Engineer: The target is a family 2 glycosyl transferase from Thauera.

Its sequence is: MSTSTRSPSVTVVLPTHDRPRLLAEAIASVRAQSCENWNLIVVDDASEPPASIPDDPRCALIRNVRSCGGAEAKNAGAFQARGDLLAFLDDDDLYAPTYLERAVAALAEDPELDVVFMGVAWFGERSEAGQRAYEQAMGALMSTLHPFSSPGGGALAFAPAELFRGLLRTVPMAFQRPVVRRSSFERIGPYQADILLWDCDWAIRAALHAKCALVTDGLYMQRASGQGFSSKSDRQREHLLSNALMKQRLLEGNLKADDRAAVRDALVELWFGAAWSSSQGGDQLRALEYLWNSARIRLEFGQLRLLVRILARAIGLVRG

The starting 63-residue minibinder is: MKKETLEELLERLEELFHYGMDLEEVVDLRDEMKKHDSDSDDAKEIRRMLRYMMDFFNSNYGY

Computed backbone of the complex, before any changes:
Amino acid sequence: MSTSTRSPSVTVVLPTHDRPRLLAEAIASVRAQSCENWNLIVVDDASEPPASIPDDPRCALIRNVRSCGGAEAKNAGAFQARGDLLAFLDDDDLYAPTYLERAVAALAEDPELDVVFMGVAWFGERSEAGQRAYEQAMGALMSTLHPFSSPGGGALAFAPAELFRGLLRTVPMAFQRPVVRRSSFERIGPYQADILLWDCDWAIRAALHAKCALVTDGLYMQRASGQGFSSKSDRQREHLLSNALMKQRLLEGNLKADDRAAVRDALVELWFGAAWSSSQGGDQLRALEYLWNSARIRLEFGQLRLLVRILARAIGLVRG
Amino acid sequence: MKKETLEELLERLEELFHYGMDLEEVVDLRDEMKKHDSDSDDAKEIRRMLRYMMDFFNSNYGY
Repeated sequence: MSTSTRSPSVTVVLPTHDRPRLLAEAIASVRAQSCENWNLIVVDDASEPPASIPDDPRCALIRNVRSCGGAEAKNAGAFQARGDLLAFLDDDDLYAPTYLERAVAALAEDPELDVVFMGVAWFGERSEAGQRAYEQAMGALMSTLHPFSSPGGGALAFAPAELFRGLLRTVPMAFQRPVVRRSSFERIGPYQADILLWDCDWAIRAALHAKCALVTDGLYMQRASGQGFSSKSDRQREHLLSNALMKQRLLEGNLKADDRAAVRDALVELWFGAAWSSSQGGDQLRALEYLWNSARIRLEFGQLRLLVRILARAIGLVRG
Repeated sequence: MKKETLEELLERLEELFHYGMDLEEVVDLRDEMKKHDSDSDDAKEIRRMLRYMMDFFNSNYGY
């Protein structure tokens, strides 16, 4: 497995759907890398017209006849990959010029390292909101951890159990940007496409099963979409159910007792928040369902307080 | 010193859920809540829900 005597090759997997201008920019950022030992697999997820790639022997195209989404496209590219390492690039984002060089260096400096997560910087119109949210998420997470310098000093390393438990609450964007040994990806498993939060899910599974590090410099350039975020809509419910599903799947596996307790705690909080939110929105029947999901894991006084409020709102004694 | 009461903070929290969450307002509410040392049931509920909202924002900027 060790490649310390030669530079490891990197397969970059780039899913795309109906964004030819952005795709061209993303490809150009890979071709401009200071690291030269890479190949690129563009996975065209049923674009109309079909995606095109430059005439470059390091670039290849796979095409899905029907759109199957980002997770499946990344898995398809990873399955075809022949490089020592896998890296992923969304078609609306860019790599900074040293992205691959820094990831390769981190993995070469520590043969035991399975995954290096790559820091993010937002760019484009209205990028400040995304950048600020990312910095808040990273600050919140990192304040609960005790990272230490990796060998060579190019990354931060973590105790596996500590990172896993931190990521159960929040997965900042950097932890959604892996560069991973191909053998480690096979062991961790593919993206779970039936989970809306499939990239957060993968990060959590990687932290549970593998040795992870973080390059903090913002070398993954995230394009700001300009789309505002709202707490309203079915999008919130999809997010809730996805978050619950990935944690429920963890409980179906073998977990150490402390790790199992941490997952159960996260589910209690998730369902409680959903019950509270549903009650505020006037859906008391859904609130009761979610509250039961929380309480059946662990009964708490705060849930009893909320139950009384839900019942009062349901029979019209207080406004909801 | 014009510190908002826990009741005022709870009202602000409820408004965020009704009218749509904005990250700046959630962060401001969190910072205002840090000025309180109370362990009352209301304070615990506000902190719990602020954490839930922040977790939601942190998870959604990747989509």

What is the site like?

Analyst: It is mostly helical, with adjoining loops, and mixes nonpolar surface with charged side chains. Every residue I number above 100 is the target's; the rest are the binder's. All structures and outcomes here are computed predictions, not experimental measurements.

Engineer: What do Leu13 to Ile, Glu14 to Asp and Arg51 to His do to the binder's affinity?

Analyst: They lower predicted affinity. His51 relieves a like-charge pairing with target Arg169 and hydrogen-bonds to its backbone. Ile13 still rests on Trp276, but the shorter Asp14 loses that ring, and packing by Glu45 and Met49 loosens. Those losses may outweigh the charge relief. The starting design remains the current lead.

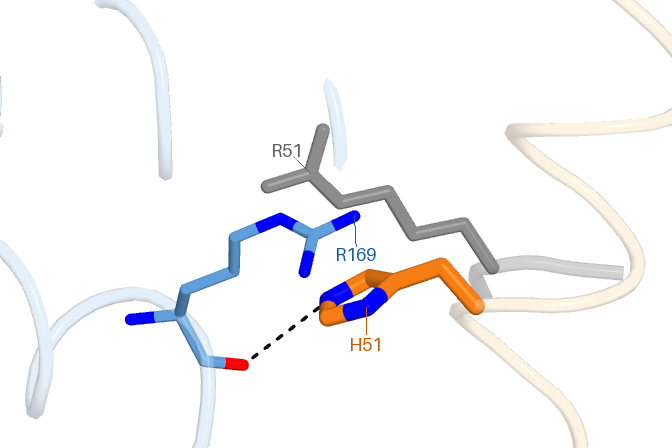
Arg51 to His beside target Arg169, with the old side chain gray, the new one orange and target residues blue. Only one of the repeated predictions is pictured each time, with dashes for its possible hydrogen bonds; the text counts only contacts that most of the models share.

Engineer: What's the verdict on Tyr19 to Lys, Tyr52 to Ser and Asp55 to Pro?

Analyst: Unfavourable, with much weaker predicted binding. No reliable pose emerges, so I can only infer why. Tyr19 merely grazes the target, but serine is too small to replace Tyr52 against Leu270 and Gly273. Proline forfeits Asp55's salt bridge to Arg169 and probably distorts the binder's third helix.

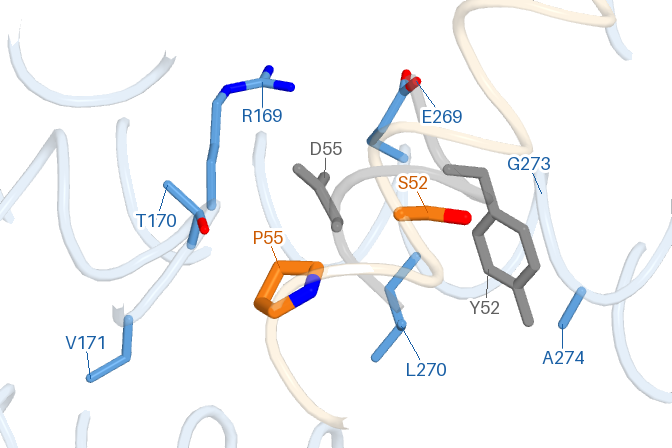
Tyr52 to Ser and Asp55 to Pro, with target Arg169, Leu270 and Gly273.

Engineer: Is Leu23 to Gly with Arg48 to Phe favourable or unfavourable?

Analyst: Strongly unfavourable in the prediction, with the binder's placement uncertain. In the current lead, Leu23 leans on target Ala133, and Arg48 forms salt bridges with Glu269 and Glu300. Glycine has no side chain and phenylalanine no charge, so either could be responsible.

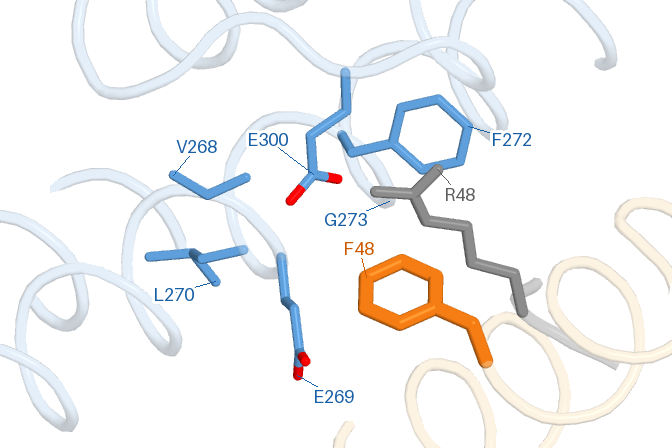
Arg48 to Phe near target Glu269, Phe272 and Glu300.

Engineer: How do Phe17 to Tyr, Tyr52 to Ser and Tyr61 to Arg affect affinity?

Analyst: Predicted affinity falls sharply, and the new contacts are unresolved. The variant adds a hydroxyl where Phe17 meets target Trp276, removes Tyr52's ring again, and puts a charge where Tyr61 lies against Trp122 and Ala133. Each could disturb nonpolar packing.

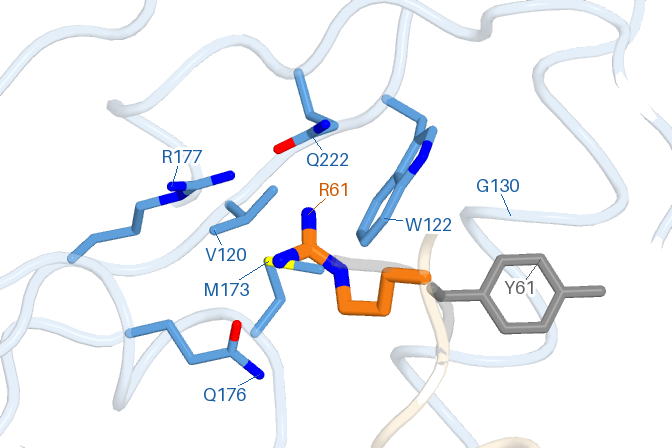
Tyr61 to Arg, laid onto the earlier design's pose, with target Trp122, Gly130 and Met173.

Engineer: What's the verdict on Asp41 to Ala and Glu45 to Tyr?

Analyst: Unfavourable: modelled binding is far weaker, with no dependable pose. In the current lead, Asp41 touches target Phe301 and Arg305, while Glu45 pairs with Arg305 and Arg309 and hydrogen-bonds to Trp276. Removing both acids probably leaves this positive patch poorly matched.

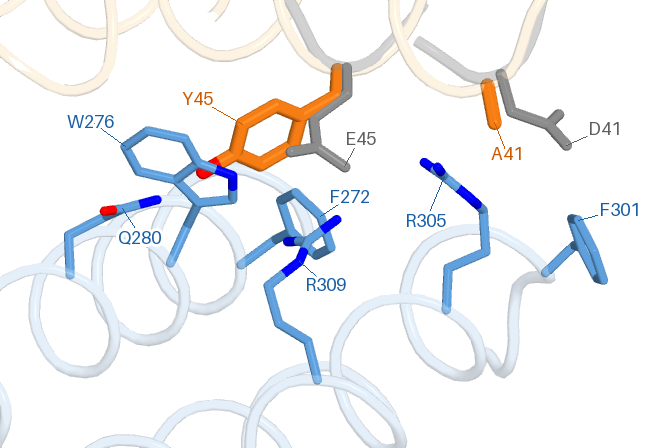
Glu45 to Tyr and Asp41 to Ala, laid onto the earlier design's pose, with target Trp276, Arg305 and Arg309.

Engineer: Are Phe17 to Met, Glu45 to Asp and Asn58 to Arg favourable or unfavourable?

Analyst: Very unfavourable, as computed, and the binder cannot be placed reliably. Methionine gives up the ring against target Trp276. Aspartate keeps Glu45's charge but may not reach its partners. Arginine replaces Asn58, which hydrogen-bonds to Thr170, with a bulky cation near Arg169. Their effects can't be separated.

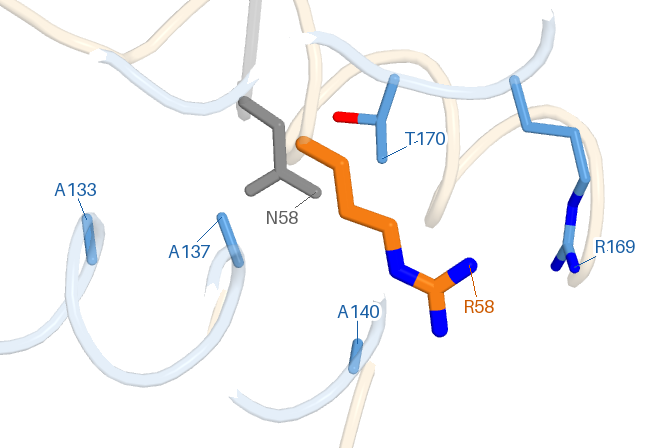
Asn58 to Arg among target Ala137, Arg169 and Thr170.

Engineer: What do Met21 to Tyr and Phe56 to Ile do to affinity?

Analyst: They raise predicted affinity, making this variant the current lead. Tyr21 loses a backbone hydrogen bond to target Ser231 but lies against both Ser231 and Phe229. Ile56 gives up Phe56's contacts with Gln236 and His239, only brushing Phe229. Meanwhile, Tyr52 gains a hydrogen bond to the Ala274 backbone. The new aromatic contact may help, but neither substitution is isolated.

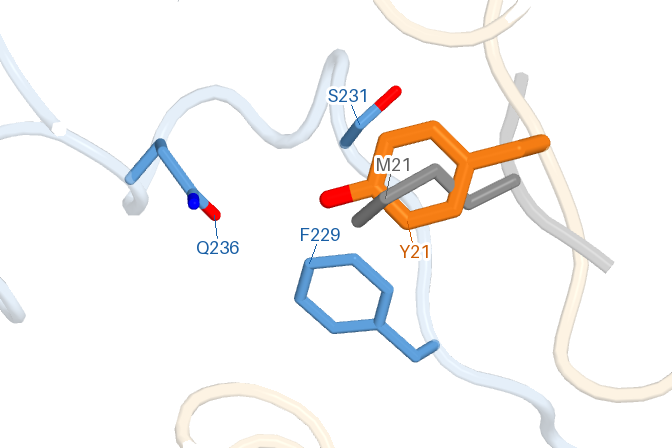
Met21 to Tyr with target Phe229, Ser231 and Gln236.

Engineer: And the verdict on Leu16 to Phe, Arg48 to Glu and Asn60 to His?

Analyst: Unfavourable, with far weaker expected binding and no trustworthy pose. In the current lead, Leu16 has no lasting target contact, and Asn60 only skims Gln176 and His239. The likeliest cause is Glu48, which would face target Glu269 and Glu300 with a repelling charge.

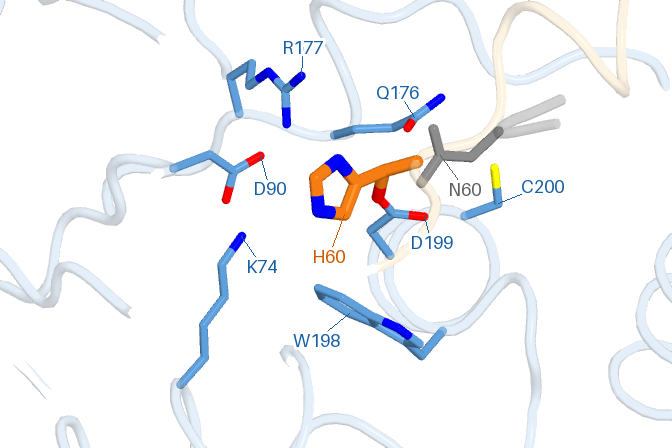
Asn60 to His with target Gln176, Trp198 and Asp199.

Engineer: Are Leu6 to Ile, His18 to Glu and Tyr61 to Leu favourable or unfavourable?

Analyst: Favourable by prediction, and all three carry forward. Position 6 stays off the interface. Glu18 loses His18's backbone hydrogen bond to target Lys232 and just reaches Gln280. Tyr61, which by now lies against Phe229 and His239, gives way to a leucine on Ala133. That nonpolar fit may help, though the contacts don't clearly explain the gain.

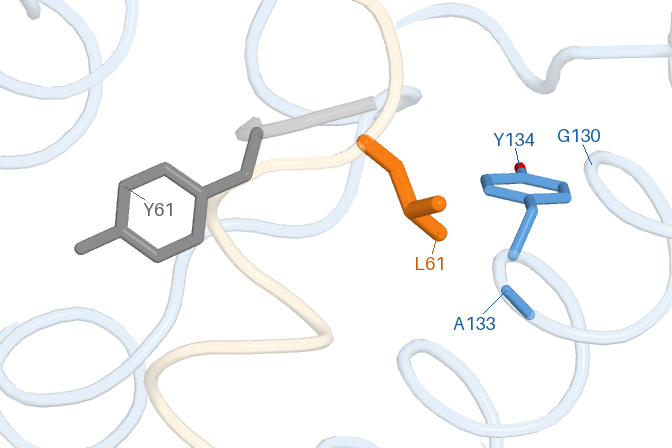
Tyr61 to Leu, with the old binder laid onto the new pose, beside target Gly130, Ala133 and Tyr134.

Engineer: What happens to affinity with Glu4 to Ile, Asp22 to Ser and Tyr63 to Arg?

Analyst: It is predicted to rise, and this variant becomes the current lead. Where Tyr63 makes only glancing contacts, Arg63 forms a salt bridge with target Asp199, hydrogen-bonds to Gln176 and lies along Leu197 and His239, while its backbone bonds to Arg235. Binder Asp55 and Asn58 also gain hydrogen bonds to Thr170. Positions 4 and 22 make no steady contact, so arginine's reach and charge are the likeliest explanation, though untested alone.

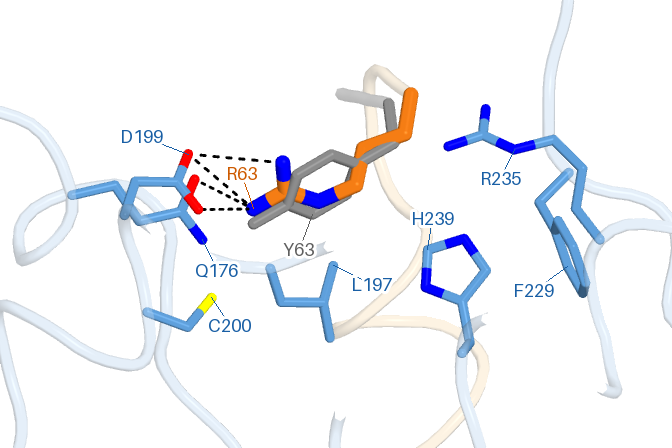
Tyr63 to Arg among target Gln176, Leu197, Asp199, Arg235 and His239.

Engineer: What's the verdict on Met49 to Gly, Asp55 to Gln and Ser59 to Glu?

Analyst: Unfavourable, with weaker predicted binding. Met49 covers target Phe272, Gly273 and Trp276, whereas glycine hardly reaches Trp276 and may loosen the helix. Gln55 trades the Arg169 salt bridge for a hydrogen bond to that residue's backbone. Glu59 leaves Thr170 for Leu197, Cys200 and a hydrogen bond to Asn243, which apparently doesn't compensate.

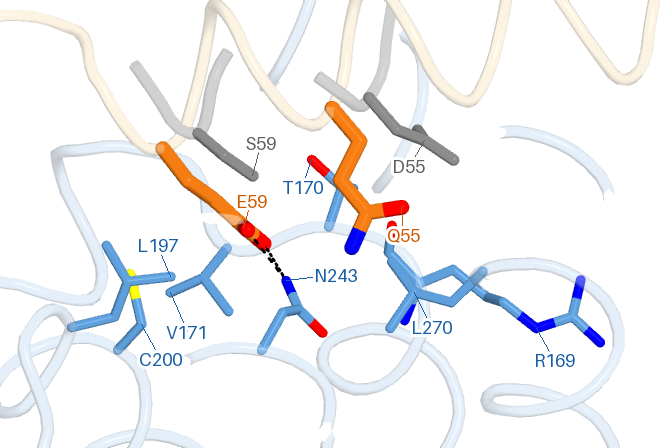
Ser59 to Glu and Asp55 to Gln, with target Arg169, Thr170, Leu197 and Asn243.

Engineer: Is Phe17 to Trp with Ser59 to Glu favourable or unfavourable?

Analyst: Unfavourable, as modelled. Trp17 keeps phenylalanine's contacts and adds a hydrogen bond to the backbone of target Ser277, while Glu59 again swaps Thr170 for Asn243. However, Glu14 and Glu45 lose packing against Trp276, and Tyr52 leaves Leu270. Either larger side chain might nudge the binder out of its close fit.

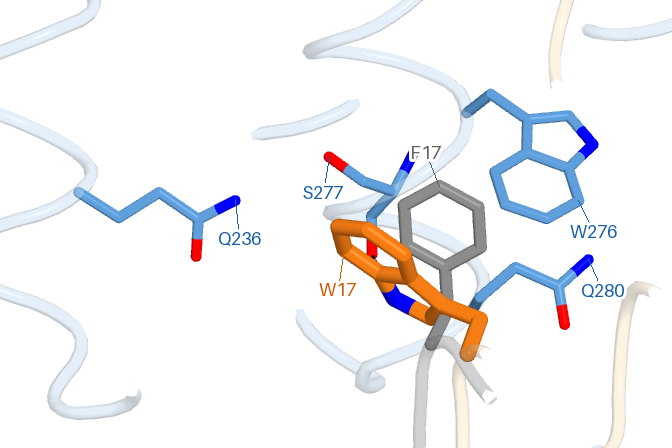
Phe17 to Trp beside target Trp276, Ser277 and Gln280.

Engineer: What do Ile4 to Glu, Tyr21 to Met and Leu61 to Tyr do to affinity?

Analyst: They lower computed affinity. All three restore starting residues. Position 4 remains out of contact, and Met21 loses Tyr21's hold on target Ser231. In the current lead, Leu61 nestles among Trp122, Ala133, Tyr134 and Met173; tyrosine finds other neighbours but loses the last two. Asp55 also lets go of Thr170. This supports Tyr21 and Leu61 without separating their contributions.

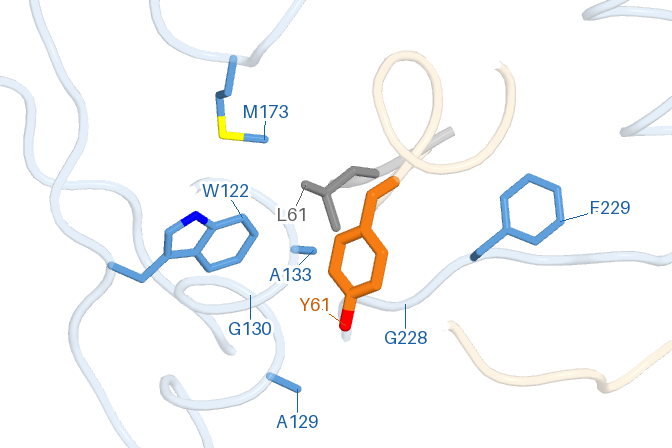
Leu61 to Tyr with target Trp122, Gly130, Ala133 and Met173.

Engineer: What's the verdict on Leu10 to Met, Arg48 to Leu and Asn58 to Asp?

Analyst: Unfavourable: expected binding weakens. Position 10 only grazes target Trp276 either way. Leu48 preserves the packing against Glu269 and Phe272 but loses arginine's salt bridges. Asp58 keeps the hydrogen bond to Thr170 but loses the one to the Val171 backbone, plausibly because it lacks asparagine's amide donor. New salt bridges, Asp28 to Arg132 and Arg51 to Glu269, seem insufficient to offset this.

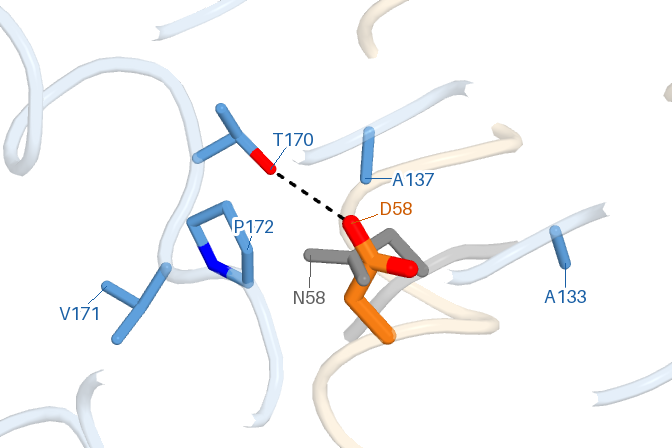
Asn58 to Asp near target Ala137, Thr170 and Val171.

Engineer: Which design comes out best overall?

Analyst: The current lead, predicted to bind far better than the start. It carries Glu4 to Ile, Leu6 to Ile, His18 to Glu, Met21 to Tyr, Asp22 to Ser, Phe56 to Ile, Tyr61 to Leu and Tyr63 to Arg.

Its sequence is: MKKITIEELLERLEELFEYGYSLEEVVDLRDEMKKHDSDSDDAKEIRRMLRYMMDIFNSNLGR

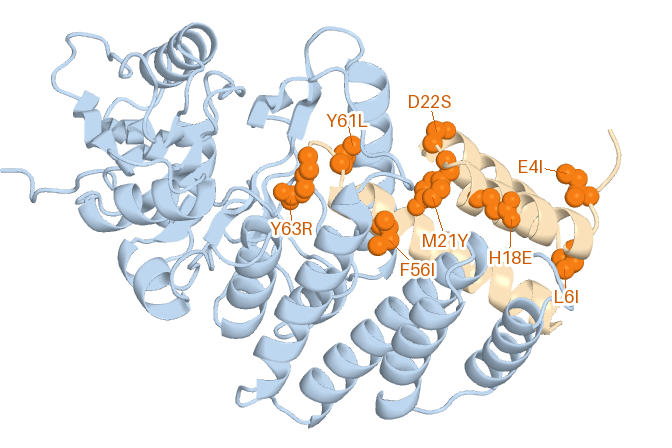
The whole final complex, with the target pale blue, the binder pale orange and side chains that differ from the start as orange spheres.

Engineer: So what does this target want from a binder?

Analyst: The predictions favour a third helix with bulky nonpolar groups between matched charges. Met49 and Tyr52 cover the target helix around Gly273. Asp42 and Glu45 meet the positive patch at Arg305 and Arg309, Arg48 pairs with Glu269 and Glu300, and Asp55 with Arg169. Compact, polar Asn58 and Ser59 hydrogen-bond to Thr170. Elsewhere, they favour Phe17 against Trp276, Tyr21 by Ser231, an aliphatic Leu61 near Tyr134 and Met173, and a long, positive Arg63 reaching Asp199.

Because the substitutions come in groups, single-position advice is inference. Still, the predictions argue against removing or reversing those paired charges, shortening Glu14 or Glu45, shrinking Met49 or Tyr52, replacing Phe17, putting glutamate at 59, or introducing glycine or proline into the binder's helices.